Mutating a nanobody against dihydroneopterin aldolase

The starting design was a nanobody whose three binding loops rested on helices and adjoining loops of dihydroneopterin aldolase, a folate biosynthesis enzyme from Pseudomonadota. All structures and binding effects described here were computed, not measured.

Target: MAGHIGTIKMGRSLCQLITFVNKYAQNKAMPSTTKTDIVFIRDLIIEMSAGIYDHEKASNQRIIINITLDVECNAGKTISTINDVVSYEDITNTARQISLAKHYDLLEELAELLASACLENQRVHQVQIRIEKPDIITDVRTVGIEITRP

Starting nanobody: QVQLVESGGGLVQAGGSLRLSCAASGATLGLISMTWFRQAPGKEREFVAAVRMRRGDTTYLPSVKGRFTISRDNAKNTVYLQMSSLKPEDTAVYYCGGAFGKGARSEDDVVYWGQGTQVTVSS

Co-folded model of the target and the binder:
Amino acid sequence: MAGHIGTIKMGRSLCQLITFVNKYAQNKAMPSTTKTDIVFIRDLIIEMSAGIYDHEKASNQRIIINITLDVECNAGKTISTINDVVSYEDITNTARQISLAKHYDLLEELAELLASACLENQRVHQVQIRIEKPDIITDVRTVGIEITRP
Amino acid sequence: QVQLVESGGGLVQAGGSLRLSCAASGATLGLISMTWFRQAPGKEREFVAAVRMRRGDTTYLPSVKGRFTISRDNAKNTVYLQMSSLKPEDTAVYYCGGAFGKGARSEDDVVYWGQGTQVTVSS
Repeated sequence: MAGHIGTIKMGRSLCQLITFVNKYAQNKAMPSTTKTDIVFIRDLIIEMSAGIYDHEKASNQRIIINITLDVECNAGKTISTINDVVSYEDITNTARQISLAKHYDLLEELAELLASACLENQRVHQVQIRIEKPDIITDVRTVGIEITRP
Repeated sequence: QVQLVESGGGLVQAGGSLRLSCAASGATLGLISMTWFRQAPGKEREFVAAVRMRRGDTTYLPSVKGRFTISRDNAKNTVYLQMSSLKPEDTAVYYCGGAFGKGARSEDDVVYWGQGTQVTVSS
């Protein structure tokens, strides 16, 4: 279902719903994992250097980054320390560091680096990275790329 | 940002050993790999060894494999290069580098560089 939804009528936990979907996905050869929670960063705004055009190399532009992590599920486990969870603060700080460290000709390069950084934590099973240039094309709300890794 | 400080260089006789250190400070969370490069006089900078900081994977220049060992101490944000069986051709300035990606085998992958430390191997 590509549309937005957000309507799950049954009140089941997210881990139980992912387990159900993953069982179905195995019958349909889908690559979804089982028993994951979602950690996310929505609309991280960074003024950074990106793009191949001369005006893009001459000045920063507003870039919007969205990160969604499928992480090892904590259902039924005792959560007692910060080390028991995937830190969205750490992910956010890392994303800023990587984005601001250099010029990126291609958003794909930035996206790959962000995904690799997120996947260094073995509790992260999958990551989706979306990167947008909302100001680059007149009369378009936004353009960008979105990747899922692995 | 990130500062990388090398130490441990010096003069050593052929067949001897040295241990280089590279201490990283600042915003180190995004450094996936730490690497050593070296540059001999009149030559281009060449890859020597790399370590993946969280997972521990290592990669070596073939001519140093078996003689050099890269390791890390994540509590100190420090990477070491233990050099053994040193040869005069190992004489170079050794540079520590930090990279965001797994593949820190090319200069272009390195985002942060140290100042370098001289290693001189006398015959």

With residues numbered sequentially along each chain, Ala27 and Gly30 of CDR1 made backbone hydrogen bonds to target Gln97, while Ile32 lay against target Ser116, Ala117 and Glu120. In CDR2, Arg52 formed a salt bridge with target Glu120, Arg54 leaned on target Glu120 and Asn121, and Arg55 touched target Gln122 and hydrogen-bonded to the backbone of target Leu119. Phe100 of CDR3 sat among target Gln97, Ile98, Ala101 and Leu113.

1. The CDR1 mutation I32K ranked far worse than the starting design. Isoleucine had covered target Ser116, Ala117 and Glu120, and the variant could not be placed reliably. Despite the nearby glutamate, a long, charged side chain probably suited the surface around Ala117 less than a compact, nonpolar one.

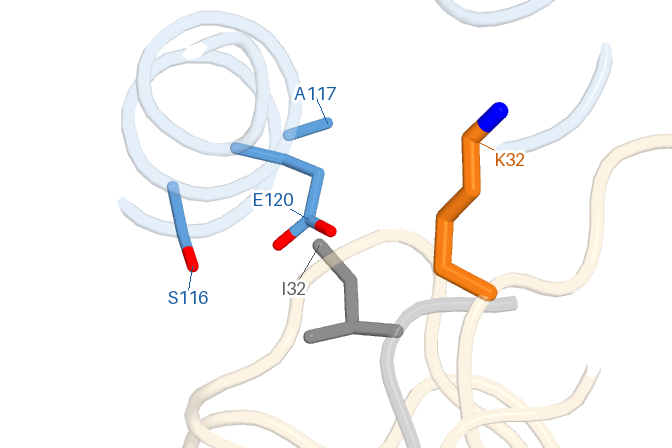
I32K beside target Ser116, Ala117 and Glu120, with the old side chain gray, the new one orange and target residues blue. Only one of the repeated predictions is pictured each time, with dashes for its possible hydrogen bonds; a bond that most other predictions lack is treated as absent in the text.

2. With L29Y in CDR1 and V111L in CDR3, the modelled interaction got weaker. Leu29 had only grazed target Asp90, Thr94 and Gln97, as Val111 had target Ala101. Both replacements added bulk, but the new pose was uncertain, and such faint contacts did not explain the result.

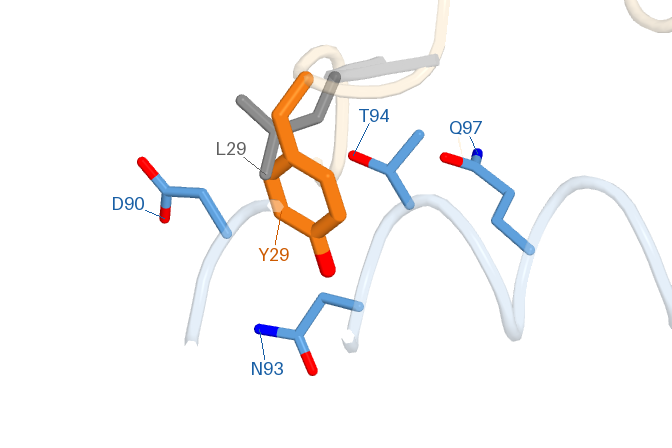
L29Y near target Asp90, Asn93, Thr94 and Gln97.

3. Combining R52T in CDR2 with K102P in CDR3 gave a large predicted loss. No dependable pose emerged. Threonine, short and neutral, could not reproduce the salt bridge from Arg52 to target Glu120, a residue that binder Lys102 had merely brushed. The lost bridge was a plausible cause, although neither mutation was tested alone.

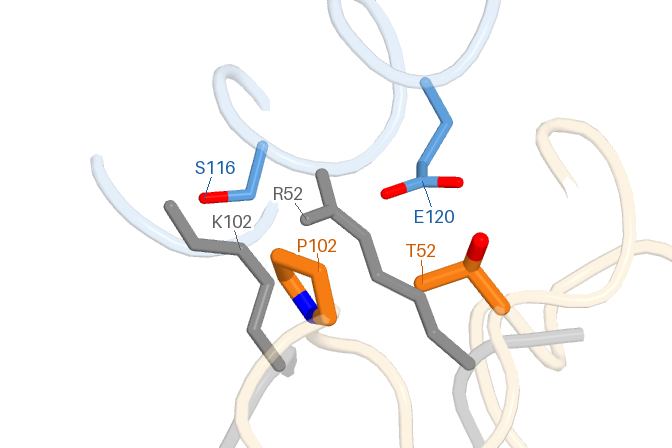
R52T and K102P with target Ser116 and Glu120.

4. R55M, in CDR2, was predicted to be severely damaging. The variant had no well-defined position on the target. Methionine kept much of arginine's length, but its side chain could not donate a hydrogen bond to the backbone of target Leu119, which suggested that the polar tip mattered.

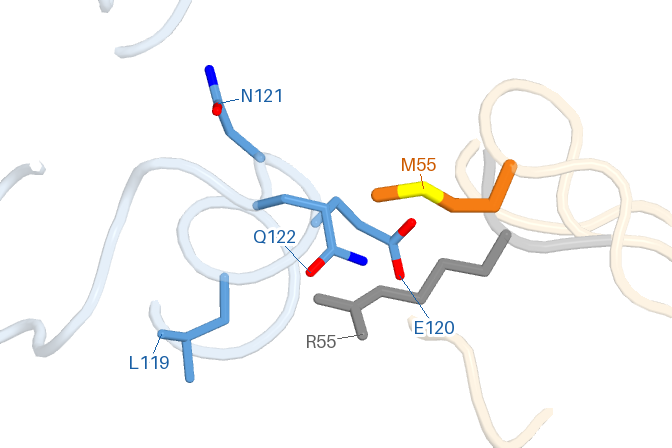
R55M beside target Leu119, Glu120, Asn121 and Gln122.

5. R55A ranked far below the starting design. Its pose was also unresolved. A methyl group could neither bond to target Leu119 nor, presumably, reach target Gln122, so a small nonpolar residue appeared to be no substitute for arginine either.

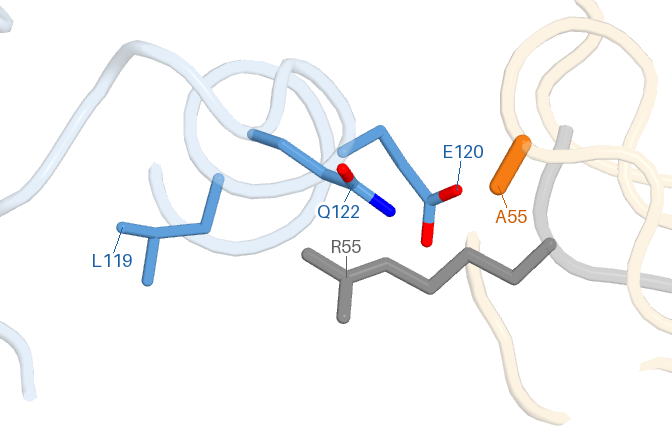
R55A beside target Leu119, Glu120 and Gln122.

6. The variant carrying A27V in CDR1 and R55H in CDR2 ranked worse. Ala27 had bonded to target Gln97 through its backbone, which valine could in principle still do, whereas histidine was perhaps too short to reach target Leu119. Without a trustworthy pose, it was unclear why the loss was milder than with methionine or alanine.

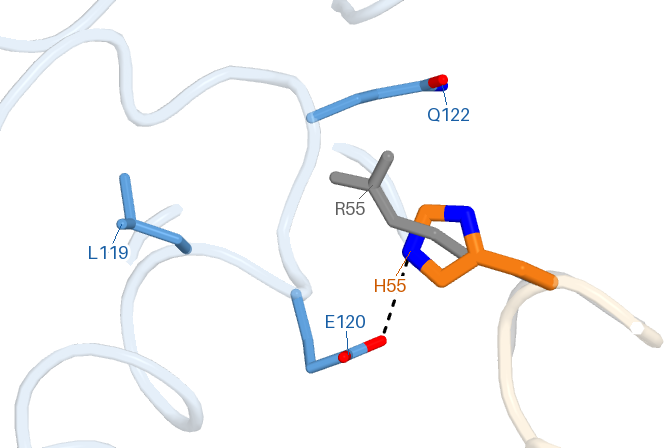
R55H with target Leu119, Glu120 and Gln122.

7. R55D in CDR2 with F100M in CDR3 made the modelled interaction much weaker. No clear binding arrangement remained. Aspartate replaced the donor to target Leu119 with a negative charge that target Glu120 might repel, and methionine put a flexible chain where a ring had met target Ile98 and Leu113. Given the earlier variants, losing Arg55 could have sufficed.

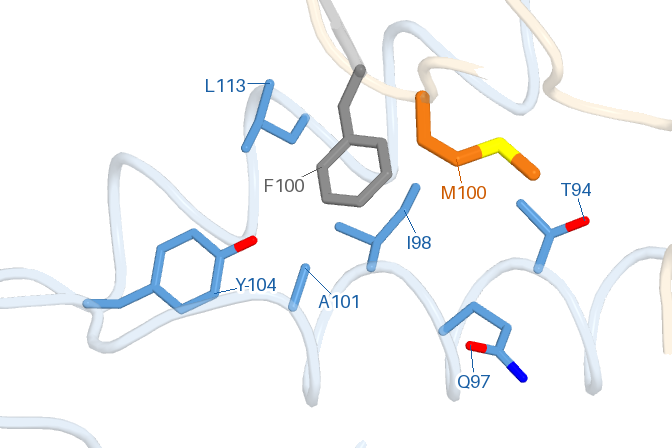
F100M among target Gln97, Ile98, Ala101, Tyr104 and Leu113.

8. A large predicted loss followed L29A in CDR1 and F100T in CDR3. Both shortened a side chain, and the variant's placement was unreliable. Since Leu29 had hardly touched the target, the likelier cause was that small, polar threonine covered target Ile98, Ala101 and Leu113 poorly.

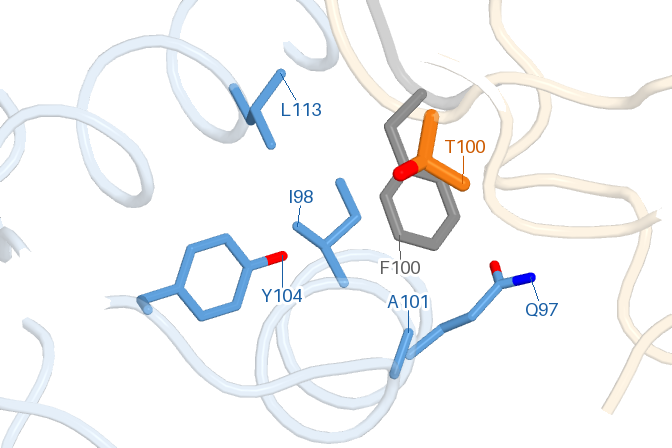
F100T, overlaid on the earlier design's pose, with target Ile98, Ala101 and Leu113.

9. R54S in CDR2 together with F100L in CDR3 ranked far worse. Serine lacked the reach and charge that Arg54 had offered beside target Glu120 and Asn121, while leucine kept a hydrophobic group for the patch around target Leu113. The model settled on no convincing pose, and this variant alone could not separate the two effects.

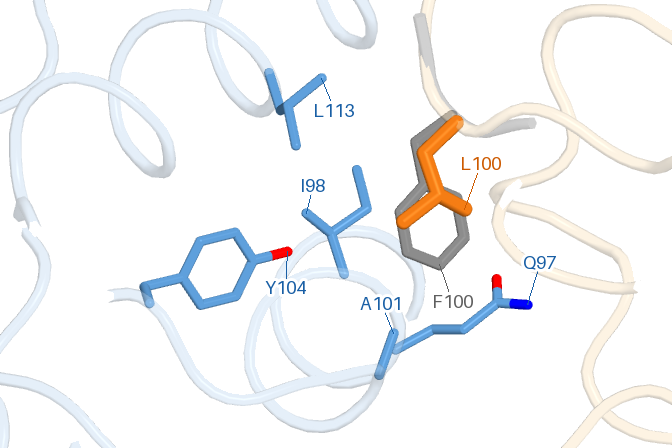
F100L among target Gln97, Ile98, Ala101, Tyr104 and Leu113.

10. Two mutations to lysine, R55K in CDR2 and F100K in CDR3, were predicted to be highly damaging. The new contacts could not be assigned. The first preserved the charge near target Leu119 but not arginine's hydrogen-bonding geometry. The second brought a charge to the hydrophobic patch, where shedding its water would probably be costly.

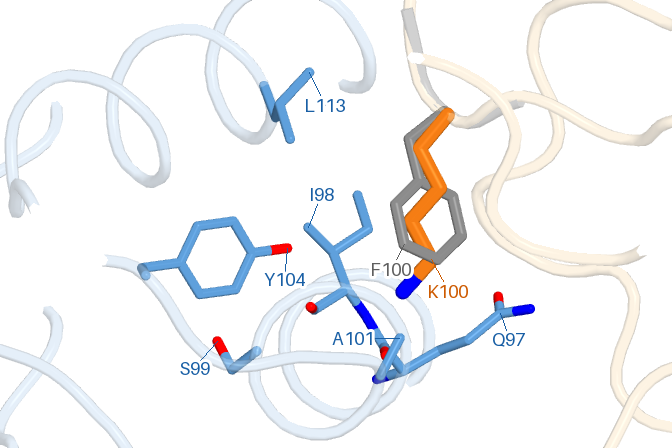
F100K, overlaid on the earlier design's pose, with target Ile98, Ala101 and Leu113.

11. F100L with K102P, both in CDR3, ranked far better and replaced the starting nanobody as the best design so far. Leu100 kept the contacts with target Ile98, Ala101 and Leu113 but gave up Gln97, and Pro102 settled against target Ser116. In CDR1, Ala27 lost its backbone hydrogen bond to target Gln97, while Leu29 gained one and nestled against target Asn93 and Gln97. Proline may have stiffened CDR3, and leucine may have left CDR1 more room. Each mutation had appeared in a much poorer variant, so either they needed each other or the accompanying loss of Arg52 or Arg54 had outweighed any benefit.

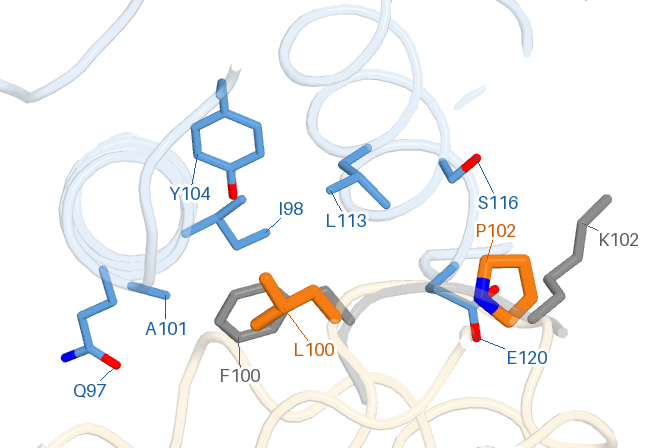
F100L and K102P with target Gln97, Ile98, Ala101, Leu113, Ser116 and Glu120.

12. Adding V111D to CDR3 of that design weakened the modelled interaction. Valine had made no steady contact, whereas aspartate formed a salt bridge with target Lys102. Binder Arg54 also gained a bridge to target Asp90, and Ile32 met target Ser116. However, Gly30 lost its hydrogen bond to target Gln97, Leu100 left target Ala101, and Pro102 left target Ser116. The new charge pairs apparently did not repay the disturbed fit.

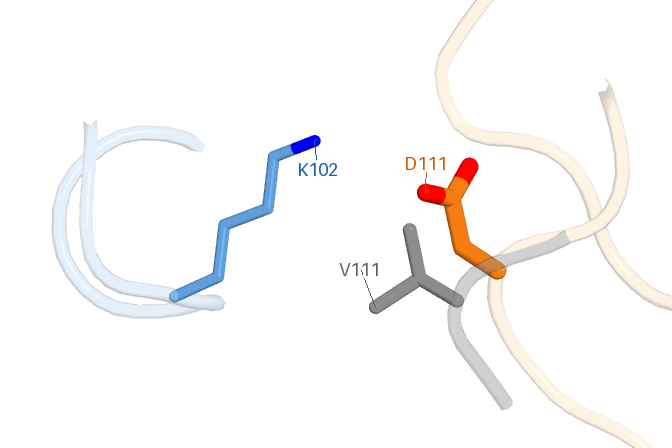
V111D beside target Lys102.

13. I32D in CDR1 with G101L in CDR3 ranked far below the best design so far. The complex could not be modelled with confidence. Aspartate put a negative charge where Ile32 had lain against target Ala117 and Glu120, inviting repulsion from the latter. Gly101 had only skimmed target Leu113, and leucine there may have crowded the loop.

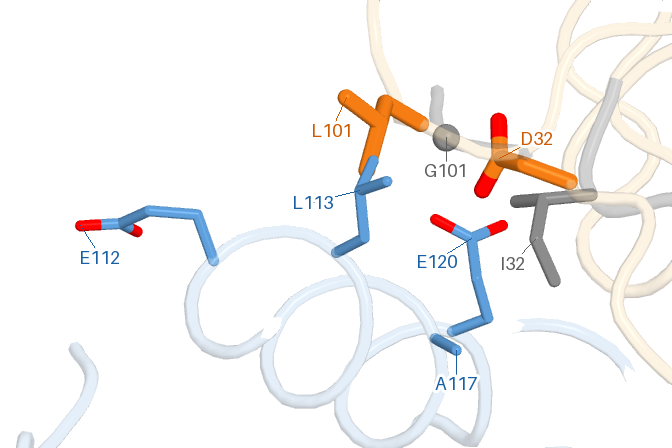
I32D and G101L, overlaid on the earlier design's pose, with target Glu112, Leu113, Ala117 and Glu120.

14. G30A, in CDR1, brought a predicted gain and was carried forward with F100L and K102P. Alanine retained the backbone hydrogen bond to target Gln97 and added packing against target Gln97 and Ile98, the latter now also touched by binder Ile32. The extra methyl group seemed to fill a small gap.

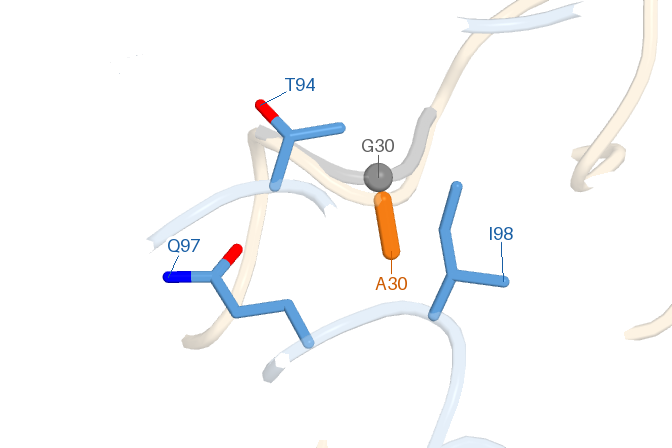
G30A beside target Thr94, Gln97 and Ile98.

15. L29M in CDR1 and R55F in CDR2 produced a large predicted loss against the best design so far. Their contacts were left uncertain. Leu29 had rested on target Asn93 and Gln97, and methionine could in principle keep its backbone bond to the latter. Phenylalanine could not replace the hydrogen bond from Arg55 to target Leu119, making it the likelier cause.

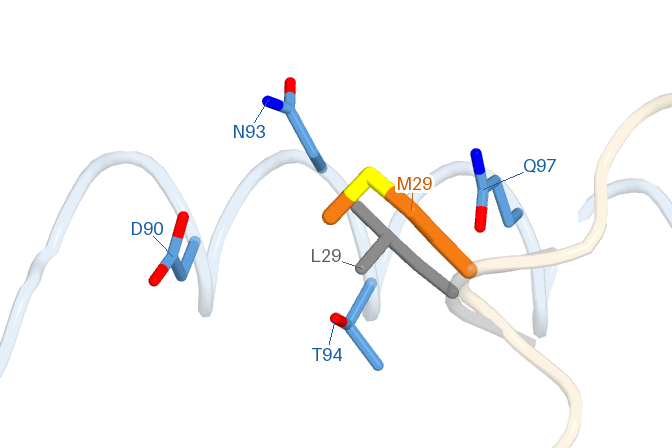
L29M near target Asp90, Asn93, Thr94 and Gln97.

The best design overall was variant 14, carrying G30A, F100L and K102P. It ranked far better than the start, and its interface was predicted with confidence.

Final nanobody: QVQLVESGGGLVQAGGSLRLSCAASGATLALISMTWFRQAPGKEREFVAAVRMRRGDTTYLPSVKGRFTISRDNAKNTVYLQMSSLKPEDTAVYYCGGALGPGARSEDDVVYWGQGTQVTVSS

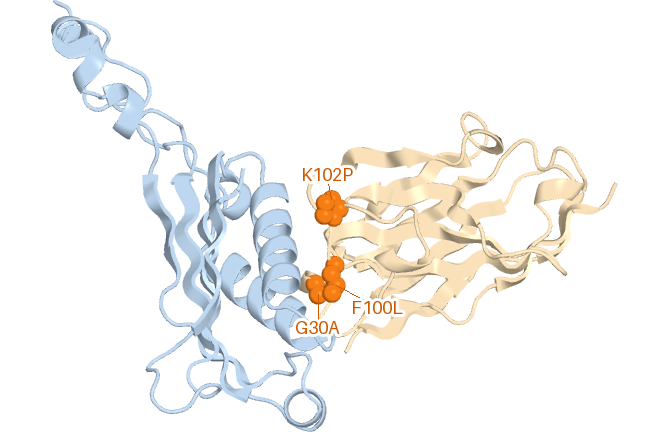
The final complex, with the target pale blue, the nanobody pale orange and the side chains from G30A, F100L and K102P as orange spheres.

For this target, the predictions favored compact nonpolar side chains against the helices: Ala30 and Ile32 around target Ile98 and Ala117, and Leu100 paired with Pro102 over target Ala101, Leu113 and Ser116. Backbone hydrogen bonds from binder positions 29 and 30 held target Gln97. They also favored keeping the CDR2 arginines around target Glu120, most clearly Arg55 with its bond to the target Leu119 backbone, since Arg52 and Arg54 were only ever changed alongside another residue. They argued against replacing Arg55, placing a charge at position 32, or gaining a peripheral salt bridge at the expense of central contacts, and, less directly, against polar side chains at position 100.